# Fitting a minibinder to a DUF1876 domain

The site on this DUF1876 domain-containing protein from Nocardioides posed a mixed chemical problem. Its helical surface set a bulky tryptophan among acidic and basic side chains, while the neighbouring strands presented leucine, methionine and arginines. A binder had to cover greasy patches without stranding nearby charges.

Target sequence: MKDKTWNVTIAIHEDGDDTHVDAVLELDNKLEVRGRGMSRRNPRDDSEPLIGDELAAARALSDLAHQLLSRAAWDIEAKTHVPAKSLAL

Starting binder, 93 residues: NEEEDEEILKFFEDMENRIMAGEEVSDKEFISFLKRARKKVEKGGLSLSTLYRLASSASRMARLMGAEKSEEYKKERDELRRLLLELIREKLQ

Here is the predicted structure of the unmutated complex.
Amino acid sequence: MKDKTWNVTIAIHEDGDDTHVDAVLELDNKLEVRGRGMSRRNPRDDSEPLIGDELAAARALSDLAHQLLSRAAWDIEAKTHVPAKSLAL
Amino acid sequence: NEEEDEEILKFFEDMENRIMAGEEVSDKEFISFLKRARKKVEKGGLSLSTLYRLASSASRMARLMGAEKSEEYKKERDELRRLLLELIREKLQ
């Protein structure tokens, strides 16, 4: 049995009413998978910064999952020469 | 070489940032971007890490732009995808 641990770093950047998040998964020393998310506060969303952070981070993590799945499909297609039809470009 | 990798990464990043910021990018403009992207990738010499980053960026932009229905869009999307896959495959050998 072989256990592996991956690390995901969630970097949150607040700029006024905008929050931008990078979710970075380290696969090895040379390769990463990145998800990106953002949110923009408006009057109806309350001025609480934490809510914007949560939304942007959730979007970044959702993007990361999609990007990881896409990476897996690219790597499978590259190795097997069988088209992975579900890839968005 | 590193300079060429950085140039094409910035080319993709600039369009991606516009789309993520909510700027309107017409289907015609995005198709033009895809054509230019393919020409730049065809020059070769890109590292595996860069190729993966370009593929990731293109996928994100396509998802954010929404479903595109034109045959020209589908053609350019598929050609860029095929080229990136080919180059990645070569690097993994």

All structures and outcomes here were computed, with binding judged from modelled interfaces rather than measured. Each mutant was built on the incumbent, the best design so far, and compared with it. Mutations were always in the binder and came in groups, so explanations are inferences.

## Around the target's Trp74

Following alanine 58 to phenylalanine, arginine 63 to tyrosine and arginine 81 to asparagine, the target was predicted to be bound worse than by the incumbent. Both helix 3 positions lost their partners: the target's Leu89 for position 58, its Asp63 and His66 for position 63. On helix 4, Asn81 still touched the target's Trp74 but lacked arginine's salt bridge to Glu77. Removing two charge pairs probably hurt.

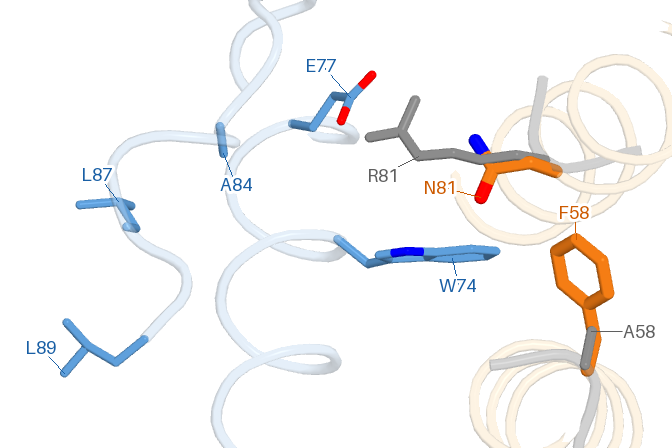
Arginine 81 to asparagine and alanine 58 to phenylalanine near target Trp74 and Leu89, with old side chains gray, new ones orange and target residues blue. Dashes in these pictures mark polar contacts in a single prediction; the description keeps to bonds found in a majority of the models.

With glutamate 16 to proline, methionine 20 to leucine, leucine 84 to phenylalanine and leucine 85 to valine, predicted engagement waned. Proline, a poor helix former, gave up helix 1's Glu16 salt bridge to the target's Arg36, although binder Glu13 formed another. The shorter Leu20 and Val85 no longer reached the target's Met38 and Ala78, respectively, while Phe84 stayed against its Trp74.

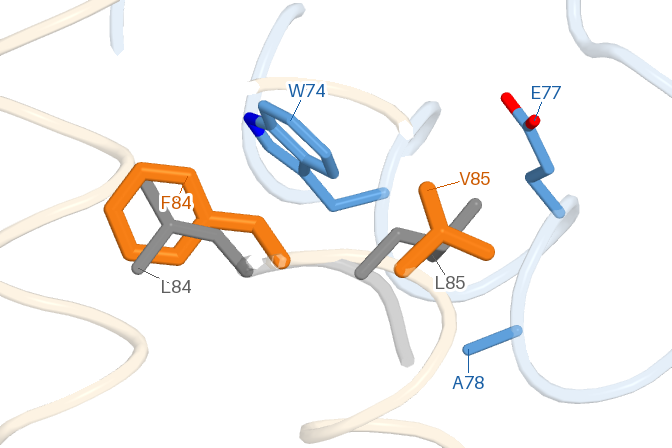
Leucine 85 to valine and leucine 84 to phenylalanine beside target Trp74, Glu77 and Ala78.

After tyrosine 52 to histidine, leucine 85 to serine and arginine 89 to lysine, the binder showed a loss in predicted affinity. Tyr52, on helix 3, had spanned the target's Leu31, Arg71 and Asp75; histidine kept only Arg71 and added Trp74. Ser85 traded nonpolar packing for a hydrogen bond to the target's Trp74. Lys89 lost arginine's hydrogen bonds to the target's backbone and His81.

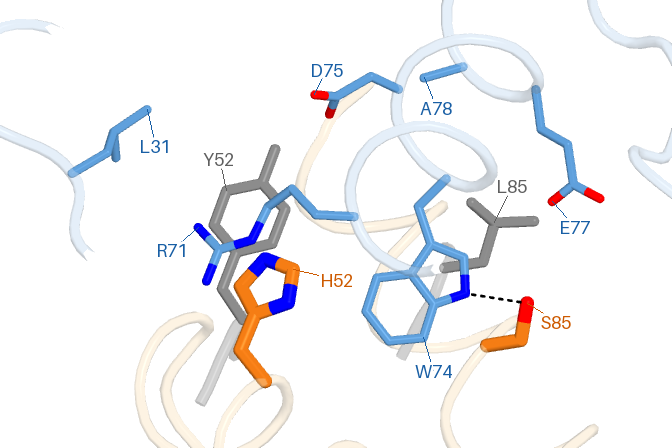
Tyrosine 52 to histidine and leucine 85 to serine around target Leu31, Trp74 and Asp75.

Next came tyrosine 52 to asparagine, arginine 77 to leucine, arginine 81 to phenylalanine and arginine 89 to serine. The predicted verdict was a loss. The binder shifted, and Asn52 hydrogen-bonded to the target's Glu32 backbone and Arg71 instead of Asp75. Helix 4 loosened: positions 77 and 89 disengaged, and Leu84 and Ile88 left the target's Trp74.

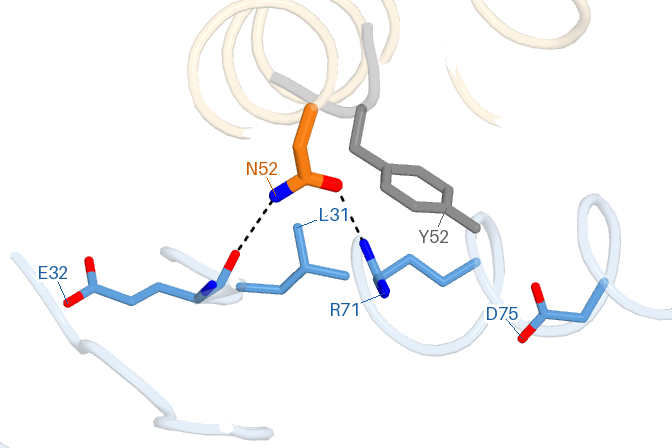
Tyrosine 52 to asparagine among target Leu31, Glu32, Arg71 and Asp75.

For methionine 20 to lysine, leucine 80 to isoleucine, arginine 81 to glutamine and leucine 85 to valine, predicted binding strength was far lower. No reliable arrangement emerged, so the new contacts were unknown. Lysine may have repelled the target's Arg36, and glutamine could not replace the salt bridge to its Glu77.

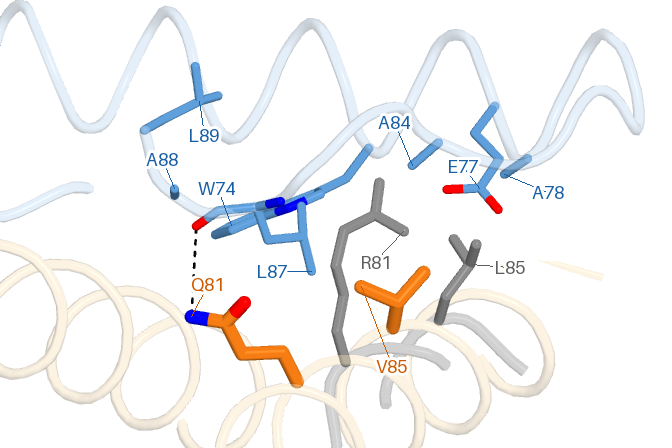
Arginine 81 to glutamine and leucine 85 to valine near target Trp74 and Glu77.

## Helix 3 and the target's Asp63

Following glutamate 16 to aspartate, tyrosine 52 to proline, arginine 60 to proline and leucine 80 to lysine, the target was expected to be bound far worse. The model could not place the binder with confidence. Arg60 had paired with the target's Asp63 and hydrogen-bonded to its Arg34 backbone. Prolines removed both that side chain and Tyr52's, and may have distorted helix 3.

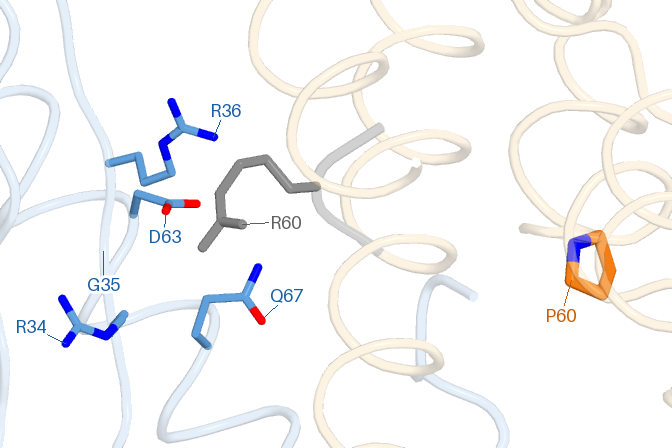
Arginine 60 to proline, laid onto the earlier design's pose, near target Arg34 and Asp63.

With tyrosine 52 to lysine, serine 59 to tyrosine and arginine 60 to threonine, predicted engagement fell sharply. Placement was again uncertain. The binder's Tyr52 and Arg60 were gone even without prolines, and a large ring at 59 may have crowded the target's Gln67 and Ser70, which serine had only grazed.

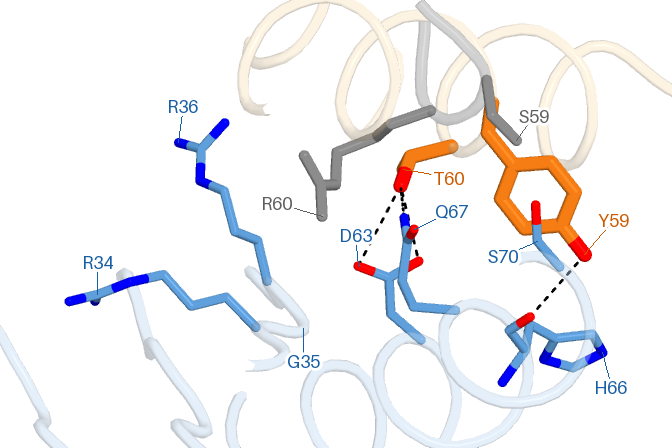
Serine 59 to tyrosine and arginine 60 to threonine facing target Asp63, Gln67 and Ser70.

## The target's strands and the rim

After asparagine 17 to aspartate, serine 49 to asparagine and aspartate 78 to glutamate, predicted affinity was about level with the incumbent's, which stayed. Asp17 turned a hydrogen bond with the target's Arg36 into a salt bridge, without evident net benefit. Asn49 only brushed the target, and Glu78 made no lasting contact.

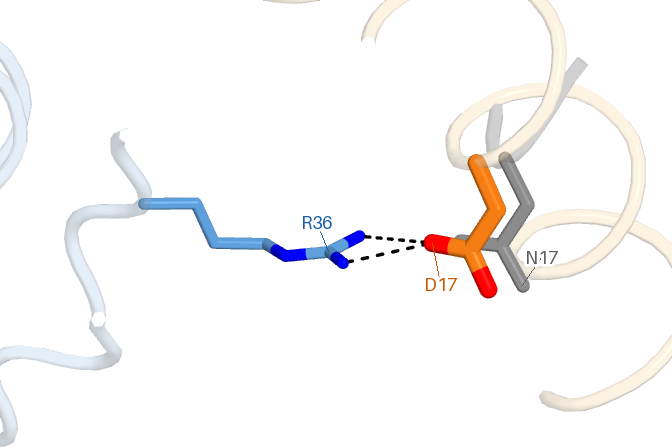
Asparagine 17 to aspartate beside target Arg36.

Next came serine 49 to glutamine, serine 56 to glycine, leucine 83 to phenylalanine and glutamate 90 to lysine. The predicted verdict was a gain, making this the incumbent. On helix 3, Gln49 lay against the target's Leu31 and hydrogen-bonded to its Glu32 backbone, plausibly because it reached farther than serine or asparagine. Gly56 kept a hydrogen bond to the target's Gln67, now through its backbone. Positions 83 and 90 stayed outside the interface.

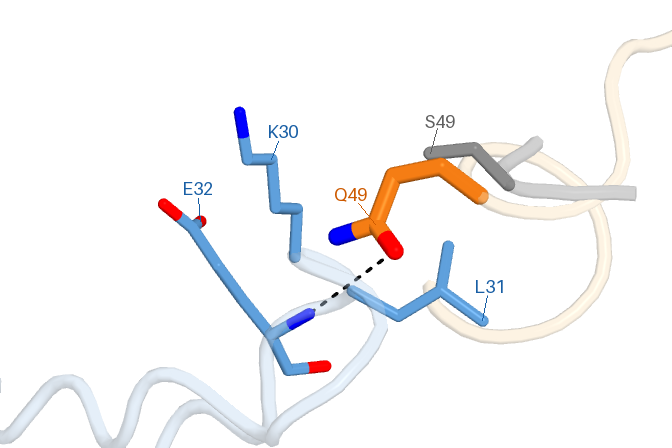
Serine 49 to glutamine beside target Leu31 and Glu32.

For glutamine 49 to proline and tyrosine 52 to serine, predicted binding strength was lower. Proline abandoned the target's strand, and serine was too small to replace tyrosine's contacts with the target's Leu31, Arg71 and Asp75. The binder's Arg81 and Leu84 also slipped off Trp74.

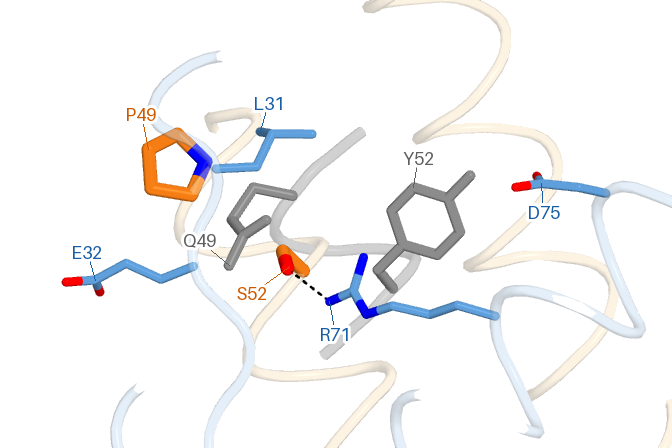
Tyrosine 52 to serine and glutamine 49 to proline near target Leu31, Glu32 and Asp75.

Following glutamate 16 to aspartate, alanine 58 to leucine and leucine 92 to methionine, the target was predicted to be bound better, and this mutant became the incumbent. Asp16 kept the salt bridge to the target's Arg36, and binder Glu13 joined in. Near the binder's C-terminus, flexible Met92 reached the target's Lys79, where leucine had only skimmed the surface. Leu58 had no stable partner, and no single mutation could be credited.

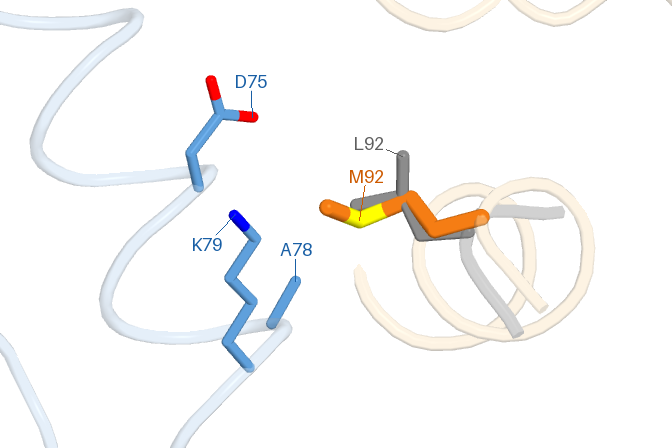
Leucine 92 to methionine near target Ala78 and Lys79.

## Between the target's Arg36 and Trp74

With glycine 56 to isoleucine, arginine 60 to valine and leucine 84 to phenylalanine, predicted engagement dropped steeply. Ile56 pressed against the target's Ser70 and Arg71 in place of the Gln67 hydrogen bond, and Val60 lost the salt bridge to its Asp63. Phe84 still met the target's Trp74, but helix 1 let go of Arg36, suggesting that bulk at 56 had pried the surfaces apart.

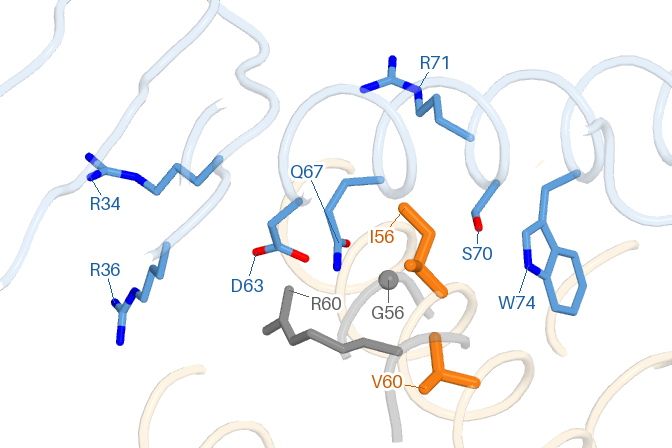
Glycine 56 to isoleucine and arginine 60 to valine opposite target Asp63, Gln67 and Ser70.

After asparagine 17 to aspartate and serine 59 to aspartate, the binder showed a gain in predicted affinity and replaced the incumbent. Asp17 again paired with the target's Arg36. Asp59 kept serine's hydrogen bonds to the target's Ser70 and Trp74 and also nestled against both. Since Asp17 had appeared in a neutral mutant, Asp59 was the likelier contributor, though it was never tested alone.

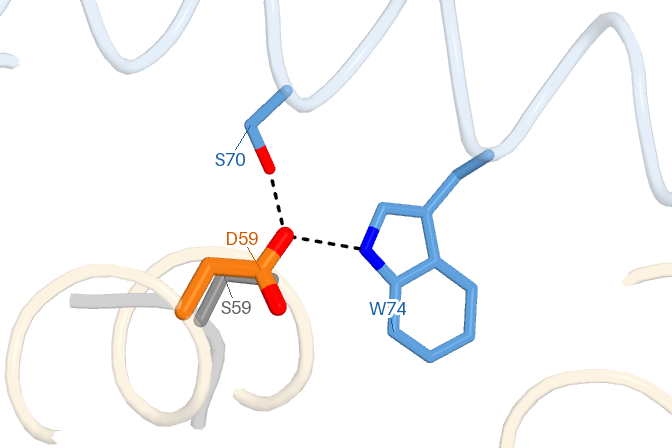
Serine 59 to aspartate beside target Ser70 and Trp74.

Next came glutamate 13 to lysine, aspartate 17 to leucine, methionine 20 to valine and tyrosine 52 to alanine. The predicted verdict was a large loss. Helix 1 became less acidic opposite the target's Arg36: Leu17 touched it without a salt bridge, and Val20 retained only Met38. Ala52 hardly reached the target surface that tyrosine had covered.

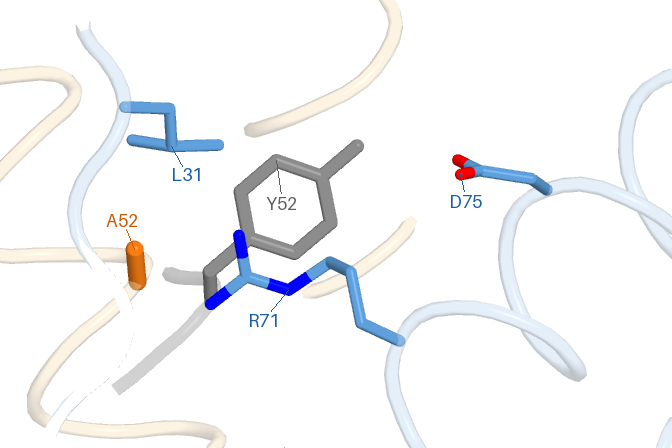
Tyrosine 52 to alanine near target Leu31, Arg71 and Asp75.

For aspartate 17 to serine, arginine 81 to phenylalanine, leucine 85 to isoleucine and methionine 92 to phenylalanine, predicted binding strength was lower. Ile85 preserved leucine's contacts, but Ser17 and Phe81 forfeited salt bridges to the target's Arg36 and Glu77. Phe81 scarcely met the target's Trp74, and Phe92 left its Ala78, so the added rings apparently offered little compensation.

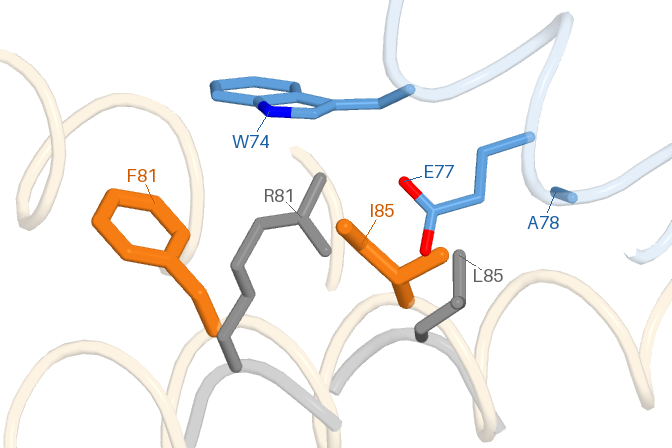
Leucine 85 to isoleucine and arginine 81 to phenylalanine near target Trp74 and Glu77.

Following aspartate 17 to asparagine, glutamine 49 to glutamate and aspartate 59 to serine, the target was predicted to be bound worse. Asn17 and Ser59 kept hydrogen bonds but lost, respectively, the salt bridge to the target's Arg36 and the packing against its Ser70 and Trp74. Glu49 touched the target's Leu31, but its carboxylate could not donate a hydrogen bond to the Glu32 backbone.

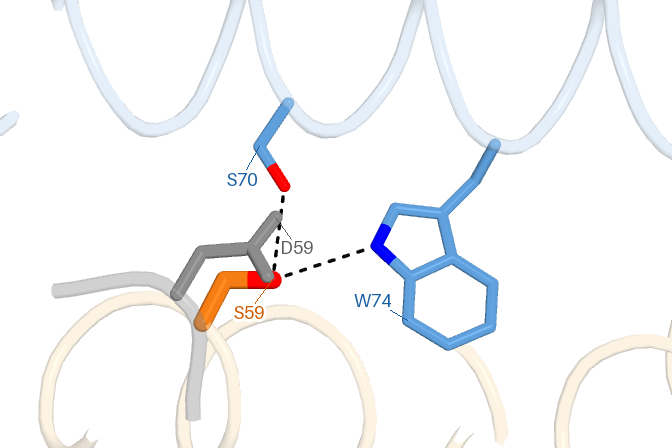
Aspartate 59 to serine beside target Ser70 and Trp74.

## The whole interface

The best design was the incumbent that introduced Asp17 and Asp59 together. It carried three sets of accepted mutations and was predicted to bind far better than the start, with a confidently modelled interface.

Final binder: NEEEDEEILKFFEDMDDRIMAGEEVSDKEFISFLKRARKKVEKGGLSLQTLYRLAGSLDRMARLMGAEKSEEYKKERDELRRFLLELIRKKMQ

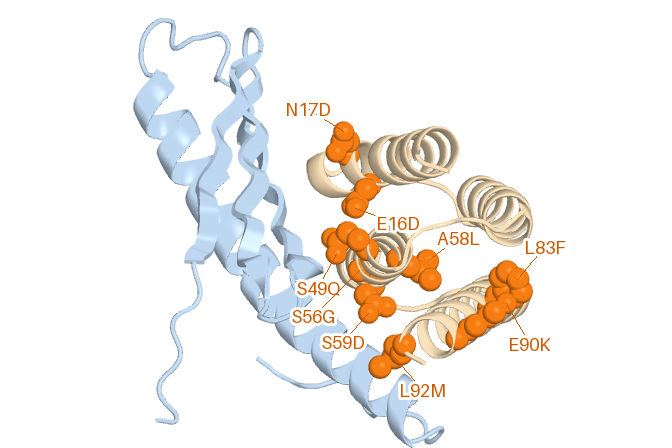
The final complex, target pale blue and binder pale orange, with side chains differing from the start as orange spheres.

The predictions favored surrounding the target's Trp74 with the binder's nonpolar Ala55, Leu84, Leu85 and Ile88, plus a compact hydrogen-bond acceptor, Asp59. They favored matched charges: binder aspartates 16 and 17 for the target's Arg36, arginines 60 and 63 for its Asp63, and Arg81 for its Glu77. Binder Tyr52 linked the target's strand and helix, while long side chains at 20, 49, 89 and 92 reached the edges.

The predictions disfavored helical prolines, bulk at 56, and replacing Tyr52 or the interface arginines, although each of these was tested only alongside other mutations.